Engineer: The target is a CENP-V/GFA domain-containing protein from Mesangiospermae: MYCLHICLLIAATRFIPEKPPFPTSAFMMESDMVMHYGGCHCRRVRWRVQAPSSVVALNCNCSICSMRSSIQFGVPSEKFELLGDSKEFLTTYTFGTHTAKHTFCKFCGITSFYVPRSNPDGFSITVSCVDPGTLTHVEIKHFDGQNWERSYNQTFASCSQGAGS

The starting binder is: GEEEENKPLSKKELEKLGSELIKRKIKKYPQLKEISKEELIELAIDSGVFFVMVGSSNGYMTKKDFLENEEYFVWVILKYLDEKSQ

Predicted structure:
């Protein structure tokens, strides 16, 4: 009696659930997806991602993003594939809580993608590391990571005012 | 109504929704007691920014987006706490 009760309580309280489906509203429409290839400067790190030909990318001024001068868009992990033996050329940098995984090519130093802390099952893709020819439009939004409350309201709140549905 | 749910969430609203979510889920996931208010707000905003990065047509997170994706946000918090402890 007690053993079964204890086992049921332990099972109910101790696990991290399996990843739920990525939020899929209108922004995960498969019919608009194209394959984008890219990687680092020396081409030792290569990948491909399924994403729209027109993307929204962020220019964030947090310390590490600012120091890299990077503009990035996101993809879920199931839409990202590392190619060939690229993993051999990756180095990972972490700091603070060690939740974001900042990957870069150990030869040329380029961070062509990284794993953000807010979506550990997703990748932030550096726009300028995408091969030419498949991104037809990039809408750049600026985000002040040091003043994120004000920046969030200024960057995104204007989209809700009389912009038409 | 629907218009209320379709406007961008403020920091105060994100804080309230996040705290209510923790209260509803803490019995199932006791480790949720480990997240600070500051961390919760930062993750909620970062997740909203990620929605923009993956091509949300509105360019922002609404109350409807938050409420419809609560299980995803819980998973994000749990993974964050797990990675942080390592």
């Amino acid at each position: 009696m007690y053993c079964l009760h204890i086992c049921l309580l332990i099972a109910a309280t101790r696990f991290i659930p399996e990843k739920p489906p990525f939020p899929t509203s209108a922004f995960m429409m498969e019919s608009d997806m194209v394959m984008h290839y890219g990687g680092c400067h020396c081409r030792r790190v290569r990948w491909r991602v399924q994403a729209p030909s027109s993307v929204v990318a962020l220019n964030c001024n947090c310390s590490i993003c600012s120091m890299r001068s990077s503009i990035q868009f996101g993809v879920p992990s199931e839409k990202f594939e590392l190619l060939g033996d690229s993993k051999e050329f990756l180095t990972t940098y972490t700091f603070g809580t060690h939740t974001a995984k900042h990957t870069f090519c150990k030869f040329c130093g380029i961070t062509s993608f990284y794993v953000p802390r807010s979506n550990p099952d997703g990748f932030s893709i550096t726009v300028s590391c995408v091969d030419p020819g498949t991104l037809t439009h990039v809408e750049i939004k600026h985000f002040d990571g040091q003043n994120w409350e004000r920046s969030y309201n200024q960057t995104f709140a204007s989209c809700s005012q009389g912009a038409g549905s | 109504g629907e218009e209320e749910e379709n406007k961008p969430l403020s920091k105060k609203e994100l804080e309230k929704l996040g705290s209510e979510l923790i209260k509803r889920k803490i019995k199932k996931y006791p480790q949720l007691k480990e997240i600070s208010k500051e961390e919760l707000i930062e993750l909620a905003i970062d997740s909203g920014v990620f929605f923009v990065m993956v091509g949300s047509s509105n360019g922002y997170m609404t109350k409807k987006d938050f409420l419809e994706n609560e299980e995803y946000f819980v998973w994000v918090i749990l993974k964050y706490l797990d990675e942080k402890s390592q």

Analyst: All structures and changes in binding discussed here are predictions rather than measurements.

Engineer: What does the binder mutation W75Q do, in helix 5?

Analyst: W75 lies against the target's P17, K19, P20, P120 and D121 and hydrogen-bonds to the P17 backbone. Glutamine is predicted to destabilize the complex greatly, so the parent sequence stays. The mutant cannot be placed reliably, but this proline-rich surface probably needs a broad ring.

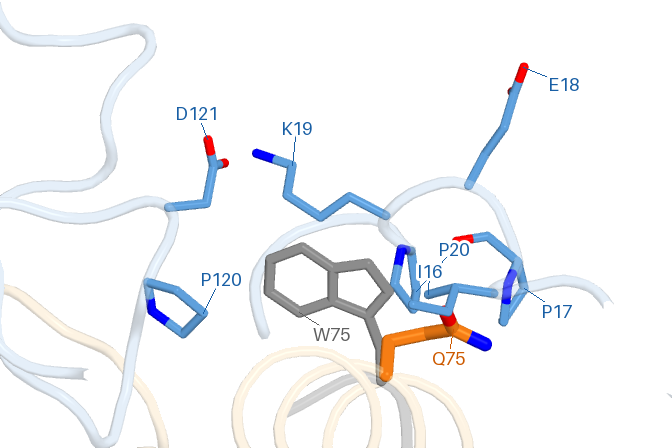
W75Q is overlaid on the parent's pose near target P17, P20 and P120, with the old side chain gray, the new one orange and target residues blue. Here and below, any dashes link polar atoms that lie close in one sampled model; the text follows the consensus of the predictions, so the two can differ.

Engineer: And K84Y, further along that helix?

Analyst: K84 only grazes the target's T97 and T99. The mutation is computed to be neutral and is dropped. Tyrosine finds no lasting partner, suggesting a peripheral position.

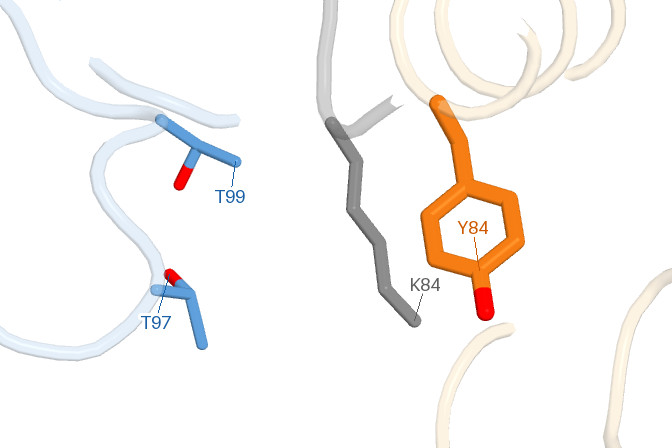
K84Y is shown with target T97 and T99.

Engineer: What about K11E/E42Y, in helices 2 and 4?

Analyst: K11 forms a salt bridge with target E149, while E42 forms one with target R117 and touches W148. The mutant scores about level with the parent sequence, which stays. E11 disengages, whereas Y42 hydrogen-bonds to R117 and meets target W148 and Y152. Gains may offset losses, or neither bridge may matter much.

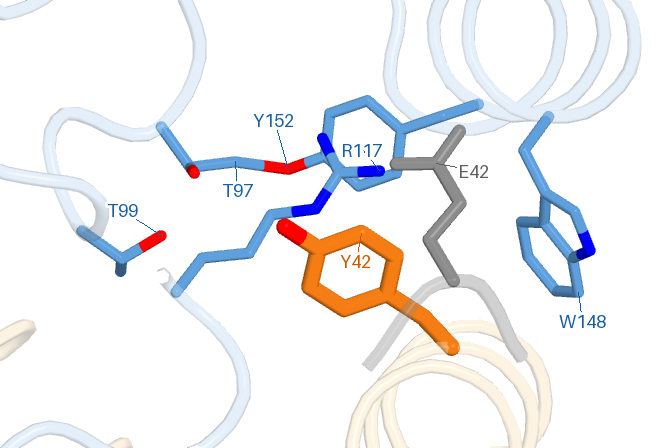
E42Y is shown with target R117, W148 and Y152.

Engineer: How does G55N fare, in helix 4?

Analyst: The glycine just brushes target F27. Asparagine is predicted to stabilize the complex and joins the parent sequence. It hydrogen-bonds to the backbone of target P23 and S25 and rests against T24 and S25, probably securing that loop. Elsewhere, binder L9 and K11 gain backbone hydrogen bonds to target Y152 and N153.

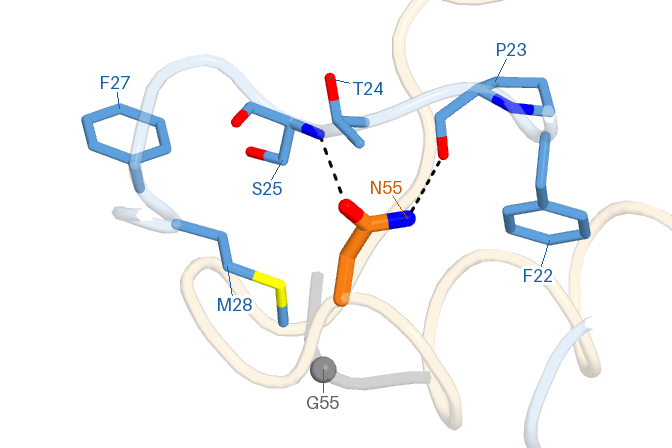
G55N is shown beside target P23, T24, S25 and F27.

Engineer: What happens with F50A, in the same helix?

Analyst: F50 touches the target's F22, G74, V75, P116, N119, G122 and F123. Predicted binding hardly changes, and the mutation is not kept. Alanine retains only F22 and N119, so the ring apparently contributes less than its reach suggests.

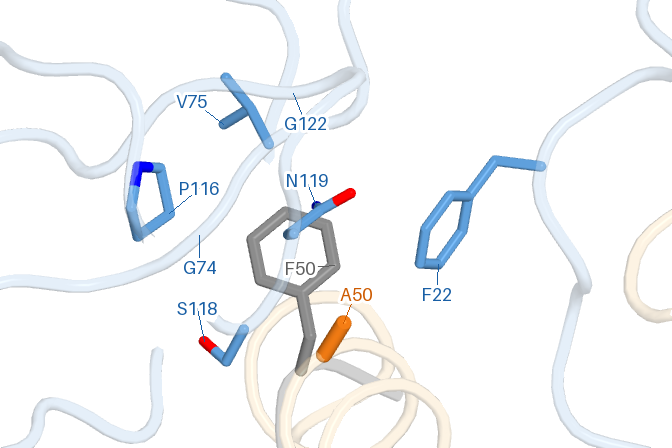
F50A is shown among target F22, G74, V75 and N119.

Engineer: And the combination D46T/F50A/N55S?

Analyst: D46 forms a salt bridge with target R117 and a backbone hydrogen bond with S118, while F50 and N55 make the contacts just described. This mutant is far inferior by the score and is discarded. It has no dependable pose to interpret. Since F50A alone is tolerated, the cause may be D46T, N55S or the mutations acting together.

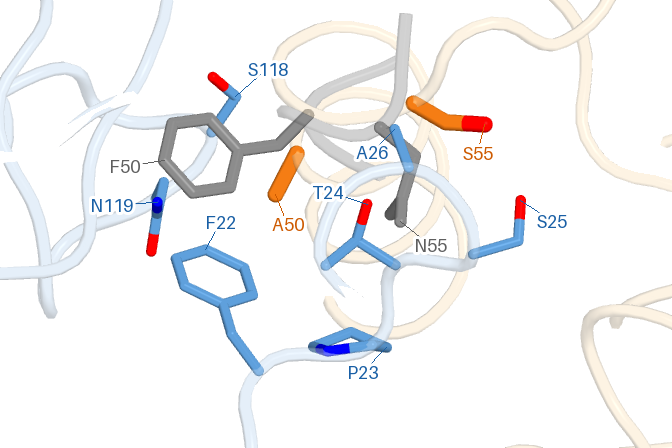
F50A and N55S are shown with target F22, P23, S25 and N119.

Engineer: What does F50L do?

Analyst: It replaces the same ring, between target F22 and F123. Leucine is computed to be favorable and is carried forward. It keeps target F22, G74 and V75. Binder D46 gains a hydrogen bond to target S118 while losing its R117 bridge, and binder Y72 switches its hydrogen bond from target N119 to D121. Leucine may fill space that alanine leaves empty while fitting more easily than phenylalanine.

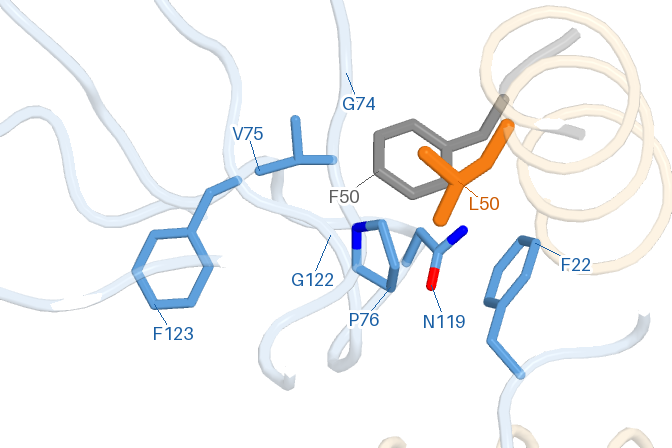
F50L is shown with target F22, G74 and V75.

Engineer: How about A44L/S47T, also in helix 4?

Analyst: A44 has no persistent target contact, and S47 scarcely reaches target N119. The pair is superior by the score, so both enter the parent sequence. T47 hydrogen-bonds to N119, which binder L43 now touches too, while L44 stays off the target. Threonine's branch may orient its hydroxyl, though neither mutation is tested alone.

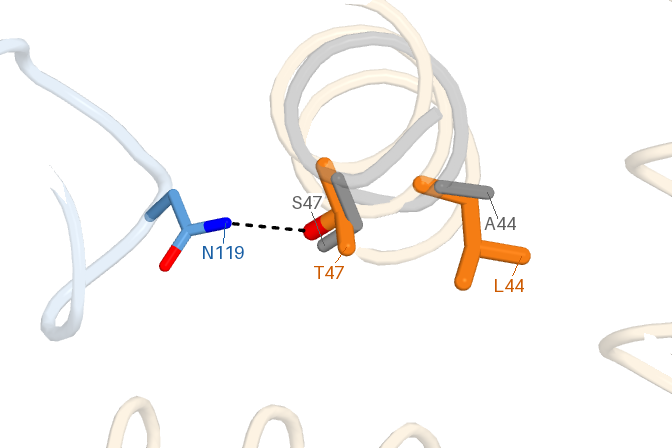
S47T and A44L are shown with target N119.

Engineer: What follows from N55L?

Analyst: N55 holds the backbone of target P23 and S25 through hydrogen bonds. Leucine is computed to be strongly unfavorable, so asparagine stays. L55 touches target T24 and M28, but its side chain cannot hydrogen-bond. Asparagine's advantage over glycine therefore seems to come from its polar amide more than its bulk.

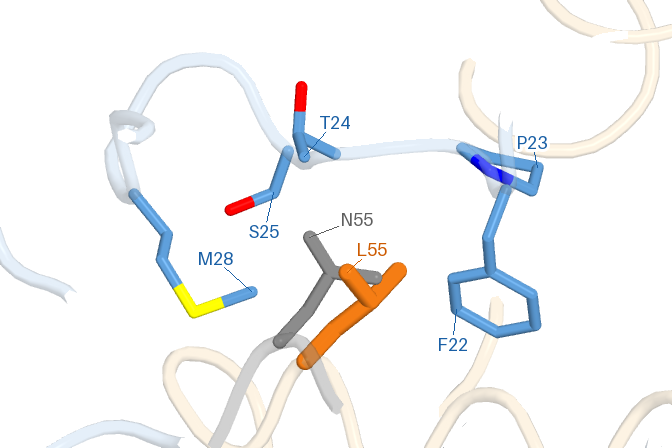
N55L is shown beside target P23, T24, S25 and M28.

Engineer: And I45M/W75Y?

Analyst: I45, in helix 4, leans on target Y152, and W75 covers target P17, K19, P20 and D121. The pair is predicted to destabilize the complex and is dropped. M45 adds target W148, while Y75 trades P17 and D121 for I16 and E18. Together with W75Q, this suggests that tryptophan's larger ring matters, although methionine could share the blame.

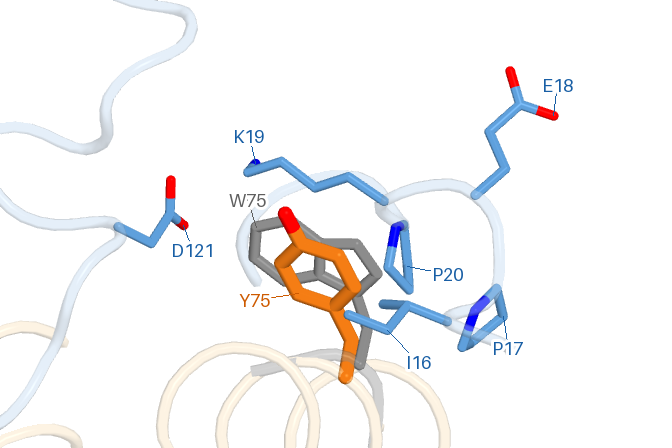
W75Y is shown with target I16 through P20 and D121.

Engineer: What about L50F/V52I, in helix 4?

Analyst: L50 sits against target F22, G74 and V75, and V52 skims target F156. By the score this mutant is inferior, leaving the parent sequence unchanged. F50 regains its wider contacts and I52 settles against F156. The D46 salt bridge returns, but binder T47 loses its hydrogen bond to target N119. The ring may disturb that polar region, though the effect of V52I is not isolated.

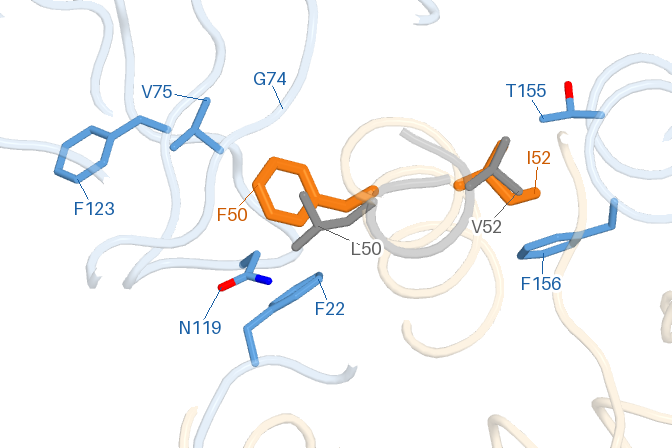
L50F and V52I are shown with target F22, N119, F123 and F156.

Engineer: How does V76W do, in helix 5?

Analyst: V76 touches target P120. A large destabilization is predicted, and valine stays. Tryptophan spreads across target S118, N119 and P120, while binder L43 loses S118 and N119 and binder D46 loses its S118 hydrogen bond. The added bulk probably displaces these neighbors.

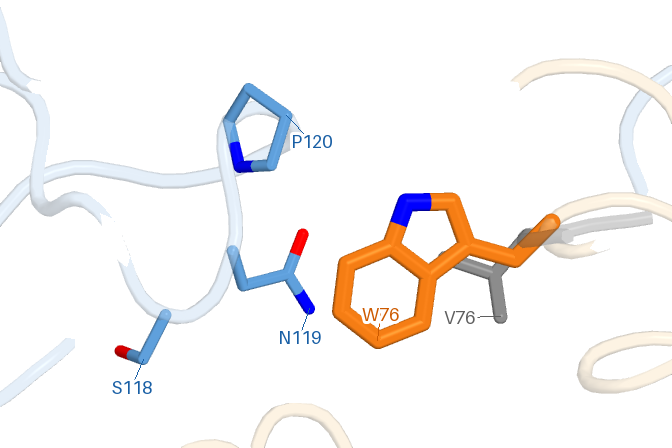
V76W is shown against target S118, N119 and P120.

Engineer: And E34D, in helix 3?

Analyst: E34 makes a salt bridge with target R14. The score is essentially unchanged, and the mutation is left out. The shorter aspartate loses the bridge, which suggests that it contributes little.

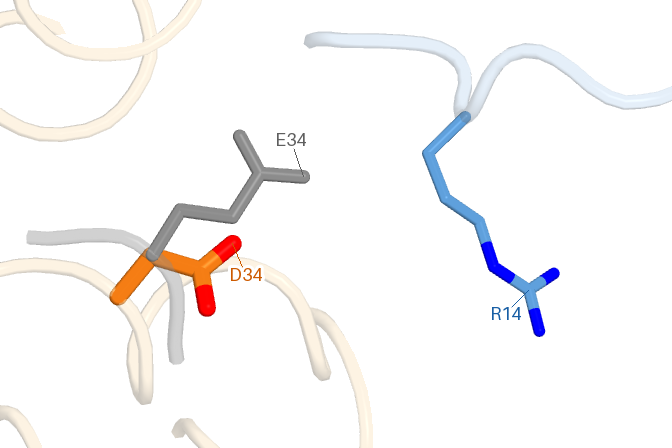
E34D is shown with target R14.

Engineer: What does E34Q/E42S do?

Analyst: These glutamates pair with target R14 and R117, respectively. Replacing both is computed to be about neutral, so the parent sequence stands. Neither new residue holds a target contact. Such charge pairs may add little because water competes for them.

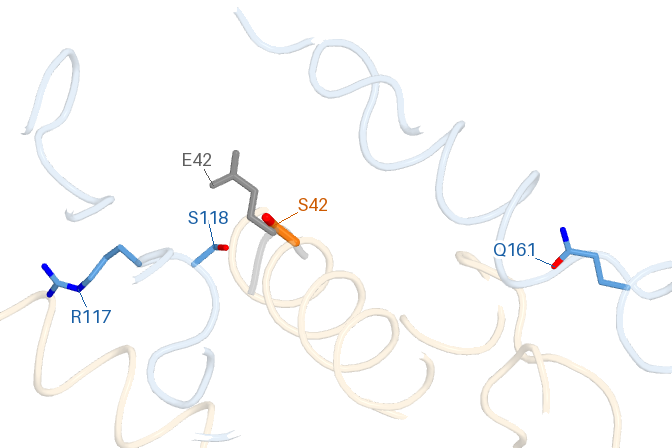
E42S is shown with target R117, S118 and Q161.

Engineer: What about K12Q/I41V/Y60R?

Analyst: K12 in helix 2 and I41 in helix 4 have no stable target partners, and the loop residue Y60 lightly touches target F156. The mutant is predicted to stabilize the complex and becomes the parent sequence. Q12 hydrogen-bonds to target E149, and R60 lies along target Y152 and F156 while hydrogen-bonding to N153. V41 remains uninvolved. Arginine's long chain and polar tip plausibly suit this helix face, but no single mutation can be credited.

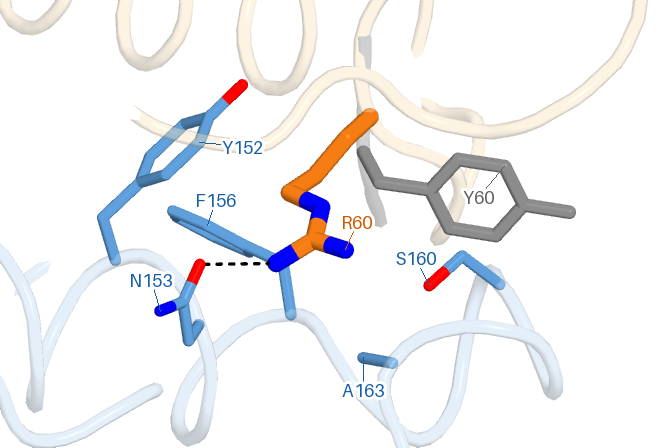
Y60R is shown with target Y152, N153 and F156.

Engineer: Which design is best overall?

Analyst: That one, carrying K12Q/I41V/A44L/S47T/F50L/G55N/Y60R. It is far superior to the start by the score, and its interface is confidently predicted: GEEEENKPLSKQELEKLGSELIKRKIKKYPQLKEISKEELVELLIDTGVLFVMVNSSNGRMTKKDFLENEEYFVWVILKYLDEKSQ

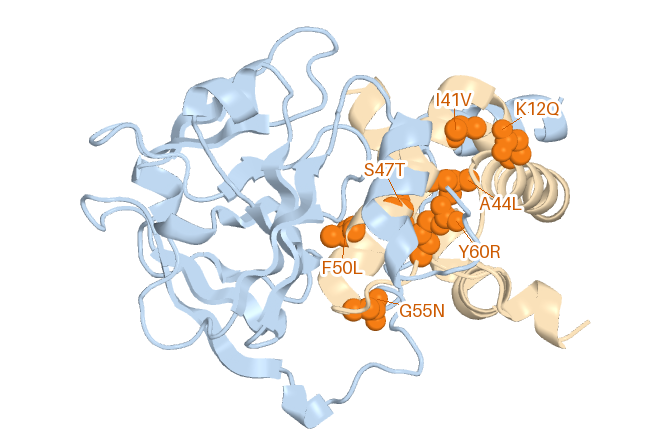
The final complex is shown with the target pale blue, the binder pale orange and side chains that differ from the start as orange spheres.

Engineer: What does this target want from a binder?

Analyst: The predictions favor tryptophan at binder position 75 against target P17 and P20, asparagine at 55 for the backbone of target P23 and S25, and a medium aliphatic residue, leucine, at 50 beside target F22, G74 and V75. Along target S118 to P120, they favor a compact valine at 76 and, less certainly, hydrogen bonds from binder D46 and T47. Binder Q12 and R60 appear to suit the target helix around Y152, though their support comes from a combined mutant.

The predictions argue against shrinking 75, putting a purely hydrophobic side chain at 55 or crowding 76. The salt bridges from 34 and 42 look dispensable, and a side chain that touches more of the target does not necessarily improve predicted binding.